Interviewer: The target is a DUF5375 family protein from Pseudomonadota, possibly a single domain of it.

Target sequence: MNINNQSCIPLEVRTAVYRRAVAQAYLDNCRETGITLNCNLSELEIAIALELEGAHVREHGTATGMEIACAMLGDMVQPTLLTDKPRLTVLGHIIMGELCQCATAATPTTTLH

Starting binder sequence: STEISVENNVIRIKIEVEGEEVSFEIRVTSRKLSDEAAKEVKEFVKREAKEVVREAEKSGSPRTLERLTFRIILKTIRLLKRLLAQ

Predicted starting complex, target first:
Amino acid sequence: MNINNQSCIPLEVRTAVYRRAVAQAYLDNCRETGITLNCNLSELEIAIALELEGAHVREHGTATGMEIACAMLGDMVQPTLLTDKPRLTVLGHIIMGELCQCATAATPTTTLH
Amino acid sequence: STEISVENNVIRIKIEVEGEEVSFEIRVTSRKLSDEAAKEVKEFVKREAKEVVREAEKSGSPRTLERLTFRIILKTIRLLKRLLAQ
């Protein structure tokens, strides 16, 4: 393996880092608004992967879809002034809200295919 | 089968399908849920849980119960945020 020719962080790793940051920021936002969820963080990461990343892969194919999903996940979080903890951006709030609706809308009343 | 309770600002959800079980707890700490809000949340979760059981029994995928149950949690949090904003 020629590490010098691939010194950048692999897409797979970057995506996982962003996914976890989004999941943590979502749970932190819930806690800040007075709602504590007793669940495994990895379960939320799985839901993001299946629903958000899966949608992009279905539309654009695996390679392109994962690149788009990774960029989107990165845009869904940003650091705060008080800590280096990720916080949801406006896009992050919109996408997480839509994630719940997308899972419901996966069975529409009208067949689109 | 499903077990759903909303007591003392805590929503407990337990869903069992074909020997697989998931359970979650959502706690509201910002203020007390009114009796009306607690009833609305409980009825909402009951309806969503019936749909999850139906879909999970239809599917053969090992992650279906987990994913669908987490969908209930996200929807319930959204409902709670709306009710608490009133």

Designer: Every structure and outcome here is computed, and none has been confirmed by experiment.

Interviewer: The first round is Arg67Tyr, in the binder's second helix. What happens?

Designer: It is predicted to be neutral. Arginine lies against the target's Leu50 and Glu51, forming a salt bridge with the glutamate. Tyrosine covers the same residues and offers a hydrogen bond instead, so the charge seems dispensable. The starting design remains the reference, our best so far.

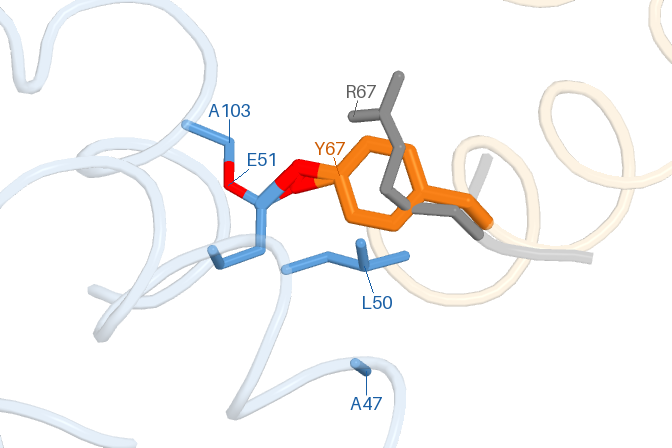
Arg67Tyr near the target's Ala47, Leu50, Glu51 and Ala103, with the old side chain gray, the new one orange and target residues blue. Each close-up shows one of several predicted models, with close polar atoms joined by dashes; the text follows the consensus of the predictions, so the two can differ.

Interviewer: What about Leu84Tyr, near the end of that helix?

Designer: That is inferior by the score, and leucine stays. Leu84 makes a hydrophobic contact with the target's Ile35. The larger, more polar tyrosine may fit poorly there, but the variant has no reliable modelled placement to confirm it.

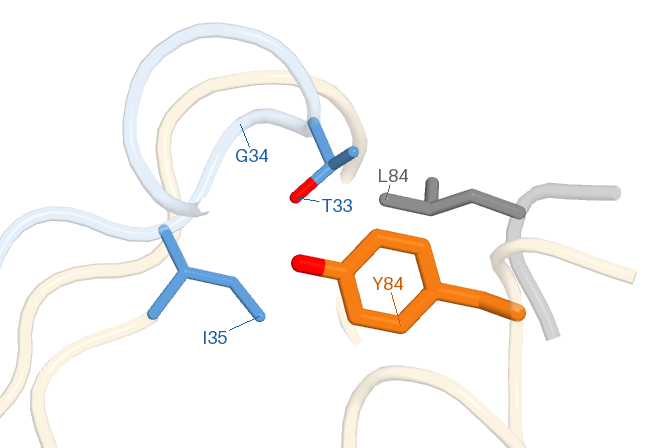
Leu84Tyr with the target's Thr33, Gly34 and Ile35.

Interviewer: And Arg27Glu, in the binder's third strand?

Designer: The score is essentially level, so the reference stands. Both residues hydrogen-bond to the target's Thr36, backbone to backbone. Such strand pairing doesn't use the side chain, which probably explains why reversing the charge matters so little.

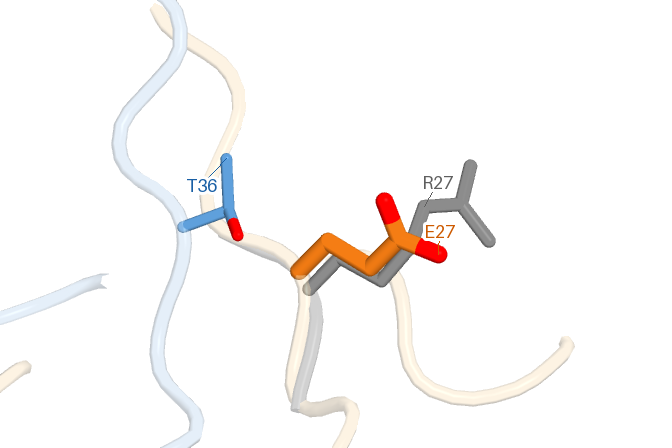
Arg27Glu beside the target's Thr36.

Interviewer: How does Lys81Gln fare, in the second helix?

Designer: It is predicted to bind better and becomes the reference. Lysine hydrogen-bonds to the target's Asn29 and rests on Ile35, whereas glutamine only grazes Asn29, Cys30, Thr33 and Ile35. Those contacts don't explain the gain, though an uncharged side chain may be easier to accommodate beside this partly hydrophobic patch.

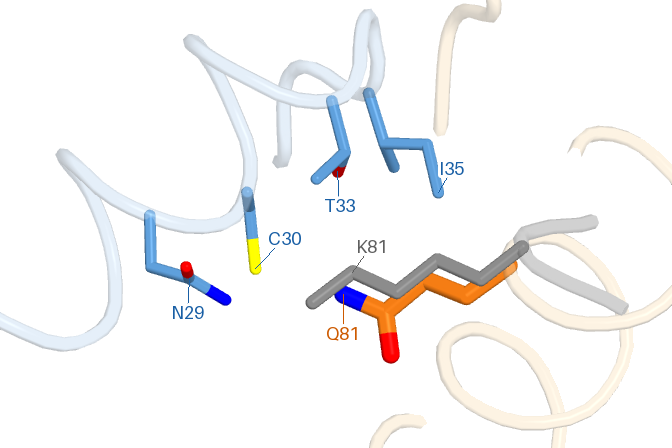
Lys81Gln among the target's Asn29, Cys30, Thr33 and Ile35.

Interviewer: What does Leu84Pro do in the same helix?

Designer: It is predicted to be strongly deleterious and is dropped. Leucine reaches the target's Ile35, while the proline variant can't be positioned with confidence. Proline lacks a backbone amide hydrogen and may distort the helix end. Since tyrosine also loses ground, leucine's particular fit probably matters too.

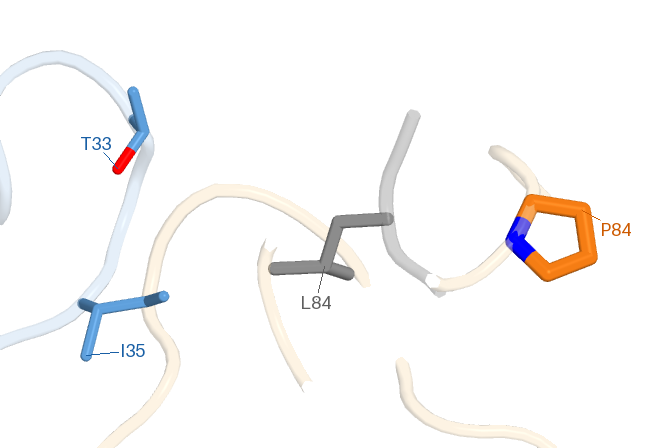
Leu84Pro laid onto the earlier design's pose, with the target's Thr33 and Ile35.

Interviewer: Next is Glu66Leu, earlier in that helix.

Designer: This is far superior by the score and becomes the reference, with Gln81 retained. Glutamate has no consistent contact, but leucine settles against the target's Glu43 and Ile46. It plausibly helps both by covering hydrophobic surface and by removing a negative charge near Glu43.

Interviewer: Does anything else move?

Designer: The binder's Phe24 gains contact with the target's Leu37, and the binder's Glu48 and Glu51 engage the target's Thr104. Binder Arg67 loses its salt bridge to target Glu51. The benefit may therefore extend beyond the leucine's own contacts.

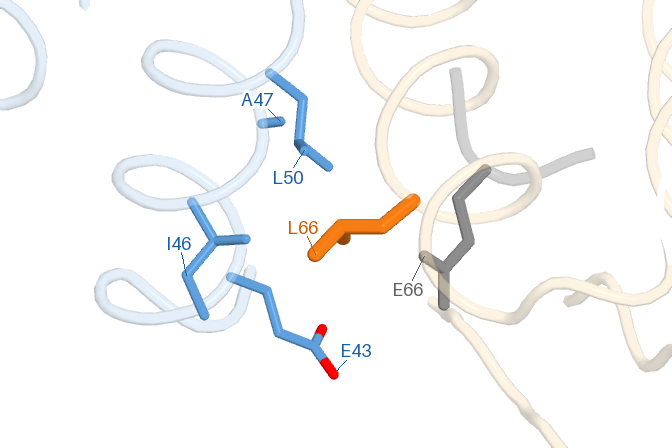
Glu66Leu with the target's Glu43, Ile46, Ala47 and Leu50.

Interviewer: What comes of Ile26Leu, in the third strand?

Designer: Predicted binding is about the same, and isoleucine stays. It brushes the target's Ile35, Thr36 and Leu37, while leucine sits more firmly on Leu37. The binder's Leu80 also gains contact with Ile35, but its Ile77 loses Leu37, so packing seems merely redistributed.

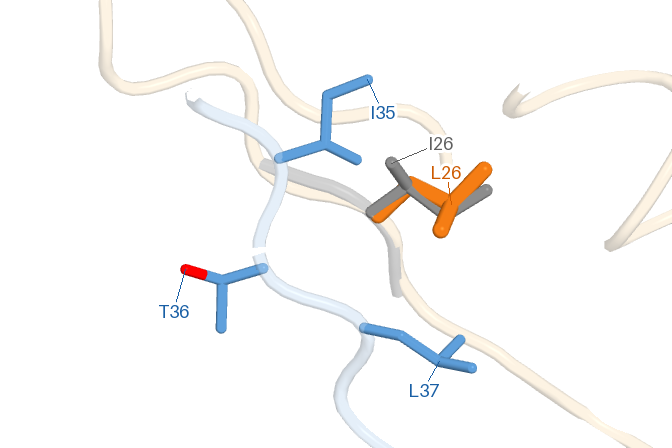
Ile26Leu alongside the target's Ile35, Thr36 and Leu37.

Interviewer: And Thr29Val, in the loop after that strand?

Designer: The prediction is neutral, so threonine is kept. Both residues make a backbone hydrogen bond with the target's Gly34. Valine, similar in shape but without a hydroxyl, replaces threonine's additional bond to that backbone with simple packing, apparently an even trade.

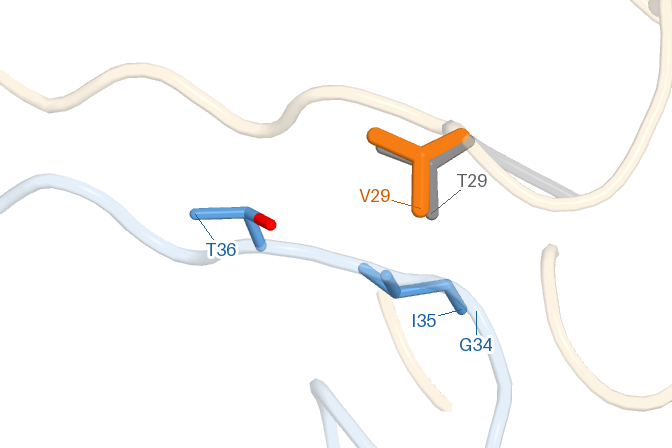
Thr29Val near the target's Gly34, Ile35 and Thr36.

Interviewer: Back in the strand, what about Ile26Val?

Designer: It is neither superior nor inferior by the score, and the reference holds. Like isoleucine, valine makes only glancing contact with the target's Ile35, Thr36 and Leu37. All three aliphatic residues seem to serve equally here.

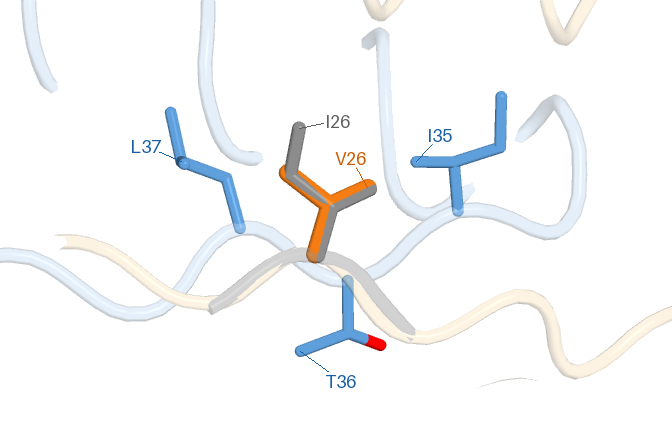
Ile26Val next to the target's Ile35, Thr36 and Leu37.

Interviewer: How does Glu48Asp do, in the binder's first helix?

Designer: It is predicted to make little difference and isn't adopted. The shorter acid still hydrogen-bonds to the target's Thr104. The binder's Glu51 shifts from Thr104 to Ala105, and its Lys75 gains a bond to the backbone of target Cys100, without a net benefit.

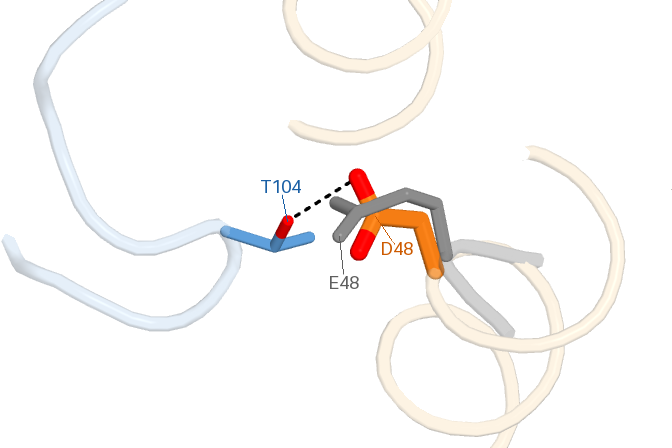
Glu48Asp and the target's Thr104.

Interviewer: What about Arg27Lys, in the third strand?

Designer: Predicted binding hardly changes, so arginine remains. The backbone bond to the target's Thr36 persists, as it does with glutamate, again suggesting that the main chain does the work.

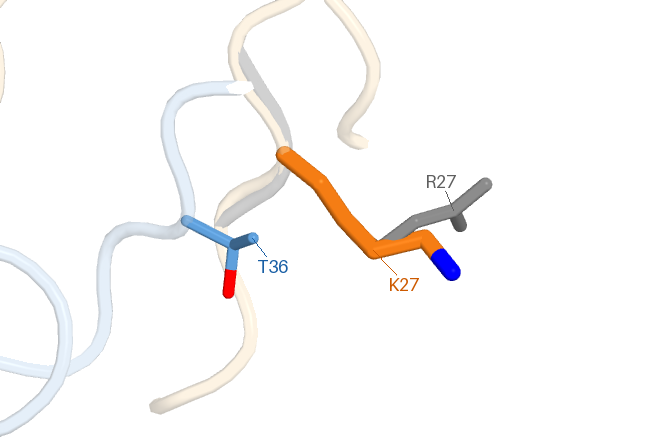
Arg27Lys by the target's Thr36.

Interviewer: And Arg63Ala, early in the second helix?

Designer: That is predicted to be neutral and isn't carried forward. Alanine touches the target's Leu50 just as arginine does, so the long, charged end of the side chain appears to add little.

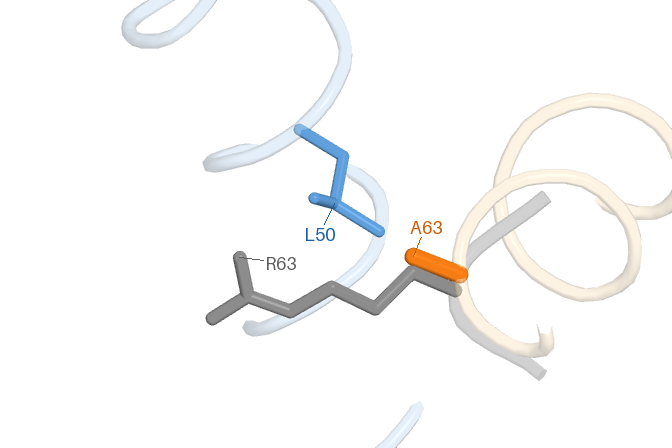
Arg63Ala with the target's Leu50.

Interviewer: What happens with Glu25His, in the third strand?

Designer: The two designs score about equally, leaving the reference unchanged. Either residue pairs through its backbone with the target's Asn38, a bond that needs neither an acid nor a ring.

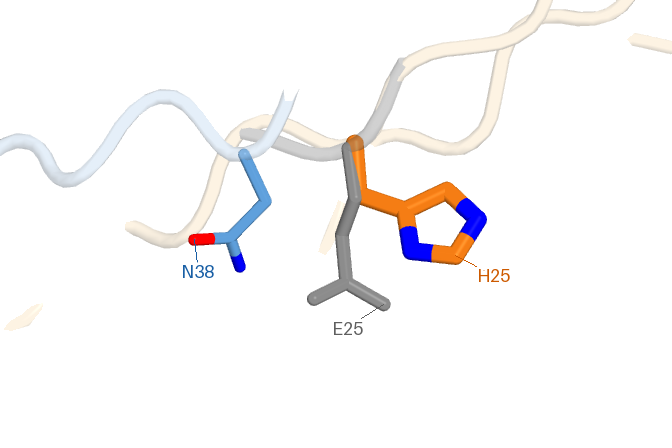
Glu25His beside the target's Asn38.

Interviewer: How about the binder's Glu51Gln, in its first helix?

Designer: No real change is predicted, and glutamate stays. Both side chains lean on the target's Thr104. They are nearly the same size, and this contact apparently doesn't depend on charge.

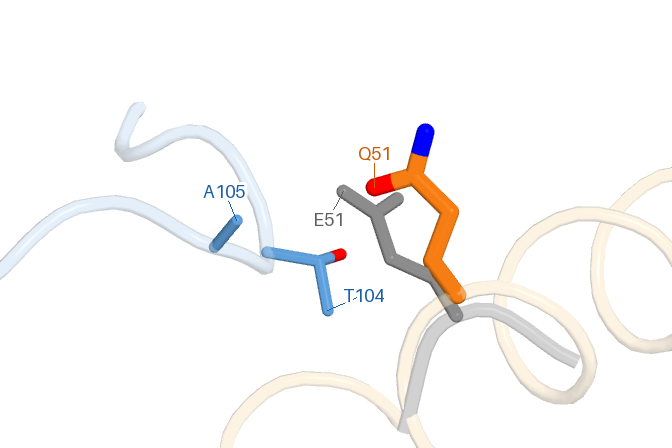
The binder's Glu51Gln near the target's Thr104 and Ala105.

Interviewer: What does Arg71Gln do, in the second helix?

Designer: It is predicted to bind worse and is set aside. Arginine forms a salt bridge with the target's Glu51, contacts Cys102, and hydrogen-bonds to the backbone of Ala103, Thr104 and Ala106. Glutamine retains only packing and a hydrogen bond with Glu51. The binder's Glu48, Glu51 and Glu55 also lose their contacts with target Thr104 and Ala105. Arginine's reach and multiple hydrogen-bond donors probably hold that target loop against the binder.

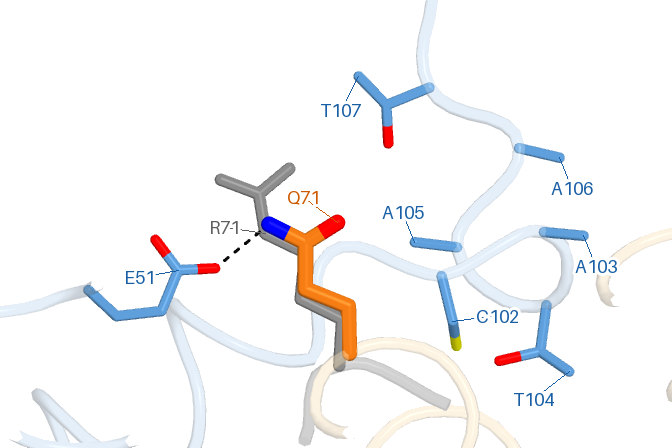
Arg71Gln with the target's Glu51 and the stretch from Cys102 to Thr107.

Interviewer: And Glu25Thr, in the third strand?

Designer: This comes out neutral in the prediction, so glutamate is retained. Threonine generally suits strands and preserves the backbone bond to the target's Asn38, but like histidine it brings no advantage.

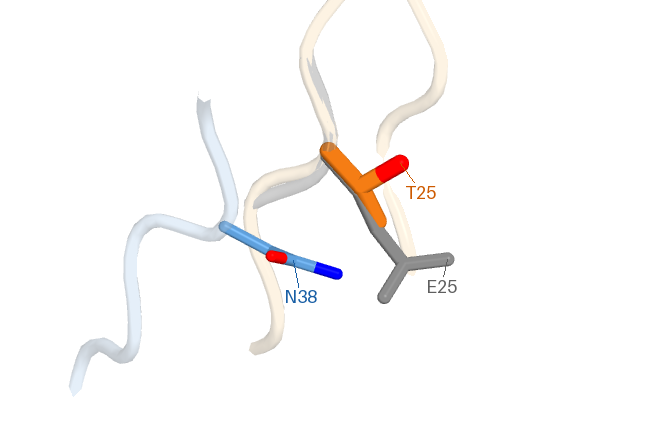
Glu25Thr next to the target's Asn38.

Interviewer: What about the binder's Glu51Gly, in the first helix?

Designer: It roughly ties by the score, and the reference stays. Glutamate's packing against the target's Thr104 dwindles to a faint touch with glycine. Together with the glutamine result, that suggests this side chain contributes little.

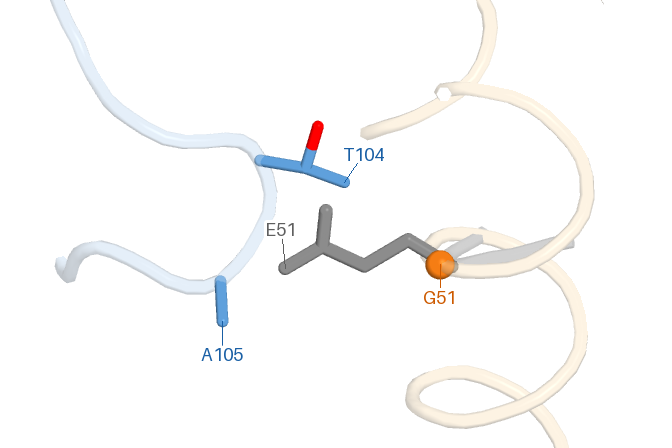
The binder's Glu51Gly by the target's Thr104 and Ala105.

Interviewer: How does Phe24Ala fare, in the third strand?

Designer: It is predicted to be beneficial and becomes the reference. Phenylalanine presses on the target's Leu37, whereas alanine just skims Leu37, Asn38 and Cys39. The binder's Leu74 also loses contact with target Leu99. These losses don't account for an improvement. Removing the ring might let the strands settle together more easily, but that is conjecture.

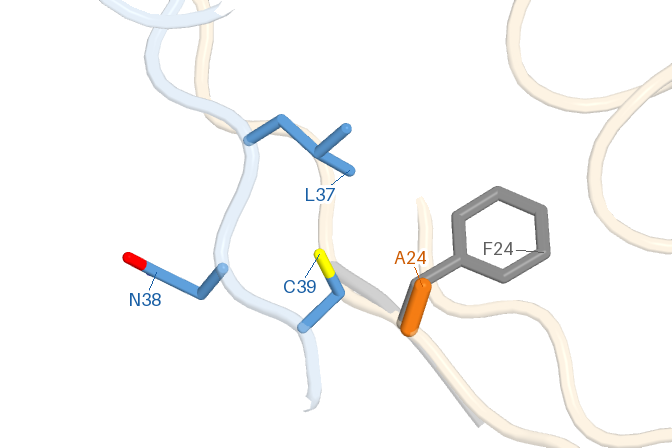
Phe24Ala with the target's Leu37, Asn38 and Cys39.

Interviewer: Which design is best overall?

Designer: The one carrying Phe24Ala/Glu66Leu/Lys81Gln. It is far superior to the start by the score, and its interface is modelled with confidence.

Final sequence: STEISVENNVIRIKIEVEGEEVSAEIRVTSRKLSDEAAKEVKEFVKREAKEVVREAEKSGSPRTLLRLTFRIILKTIRLLQRLLAQ

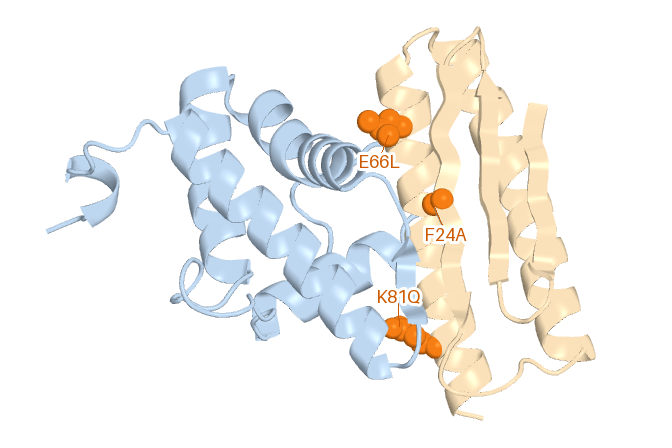
The final complex, with the target pale blue, the binder pale orange and the side chains that differ from the start as orange spheres.

Interviewer: So what does this target want from a binder?

Designer: The predictions favor a strand paired with the target's backbone, beside a helix with a largely hydrophobic face. Binder positions 25, 27 and 29 bond to target Asn38, Thr36 and Gly34 and tolerate the side chains tried. Alanine is preferred to phenylalanine at 24, and isoleucine, leucine or valine suits 26.

On the helix, they favor leucine at 66 against target Glu43 and Ile46, and leucine at 84 against Ile35. Glutamine is preferred at 81, where in the final model it hydrogen-bonds to target Thr33 and rests on Ile35. Between these, the binder's Phe70, Ile73, Leu74 and Ile77 cover a surface including target Tyr26, Cys30, Leu37 and Leu44, though no round tests them. Position 71 favors arginine, which links the target's Glu51 to its loop around Thr104. Binder positions 48, 51, 63 and 67 appear more forgiving.

Interviewer: And what should be avoided?

Designer: The predictions argue against glutamate at binder position 66, lysine at 81, glutamine in place of Arg71, and tyrosine or especially proline at 84.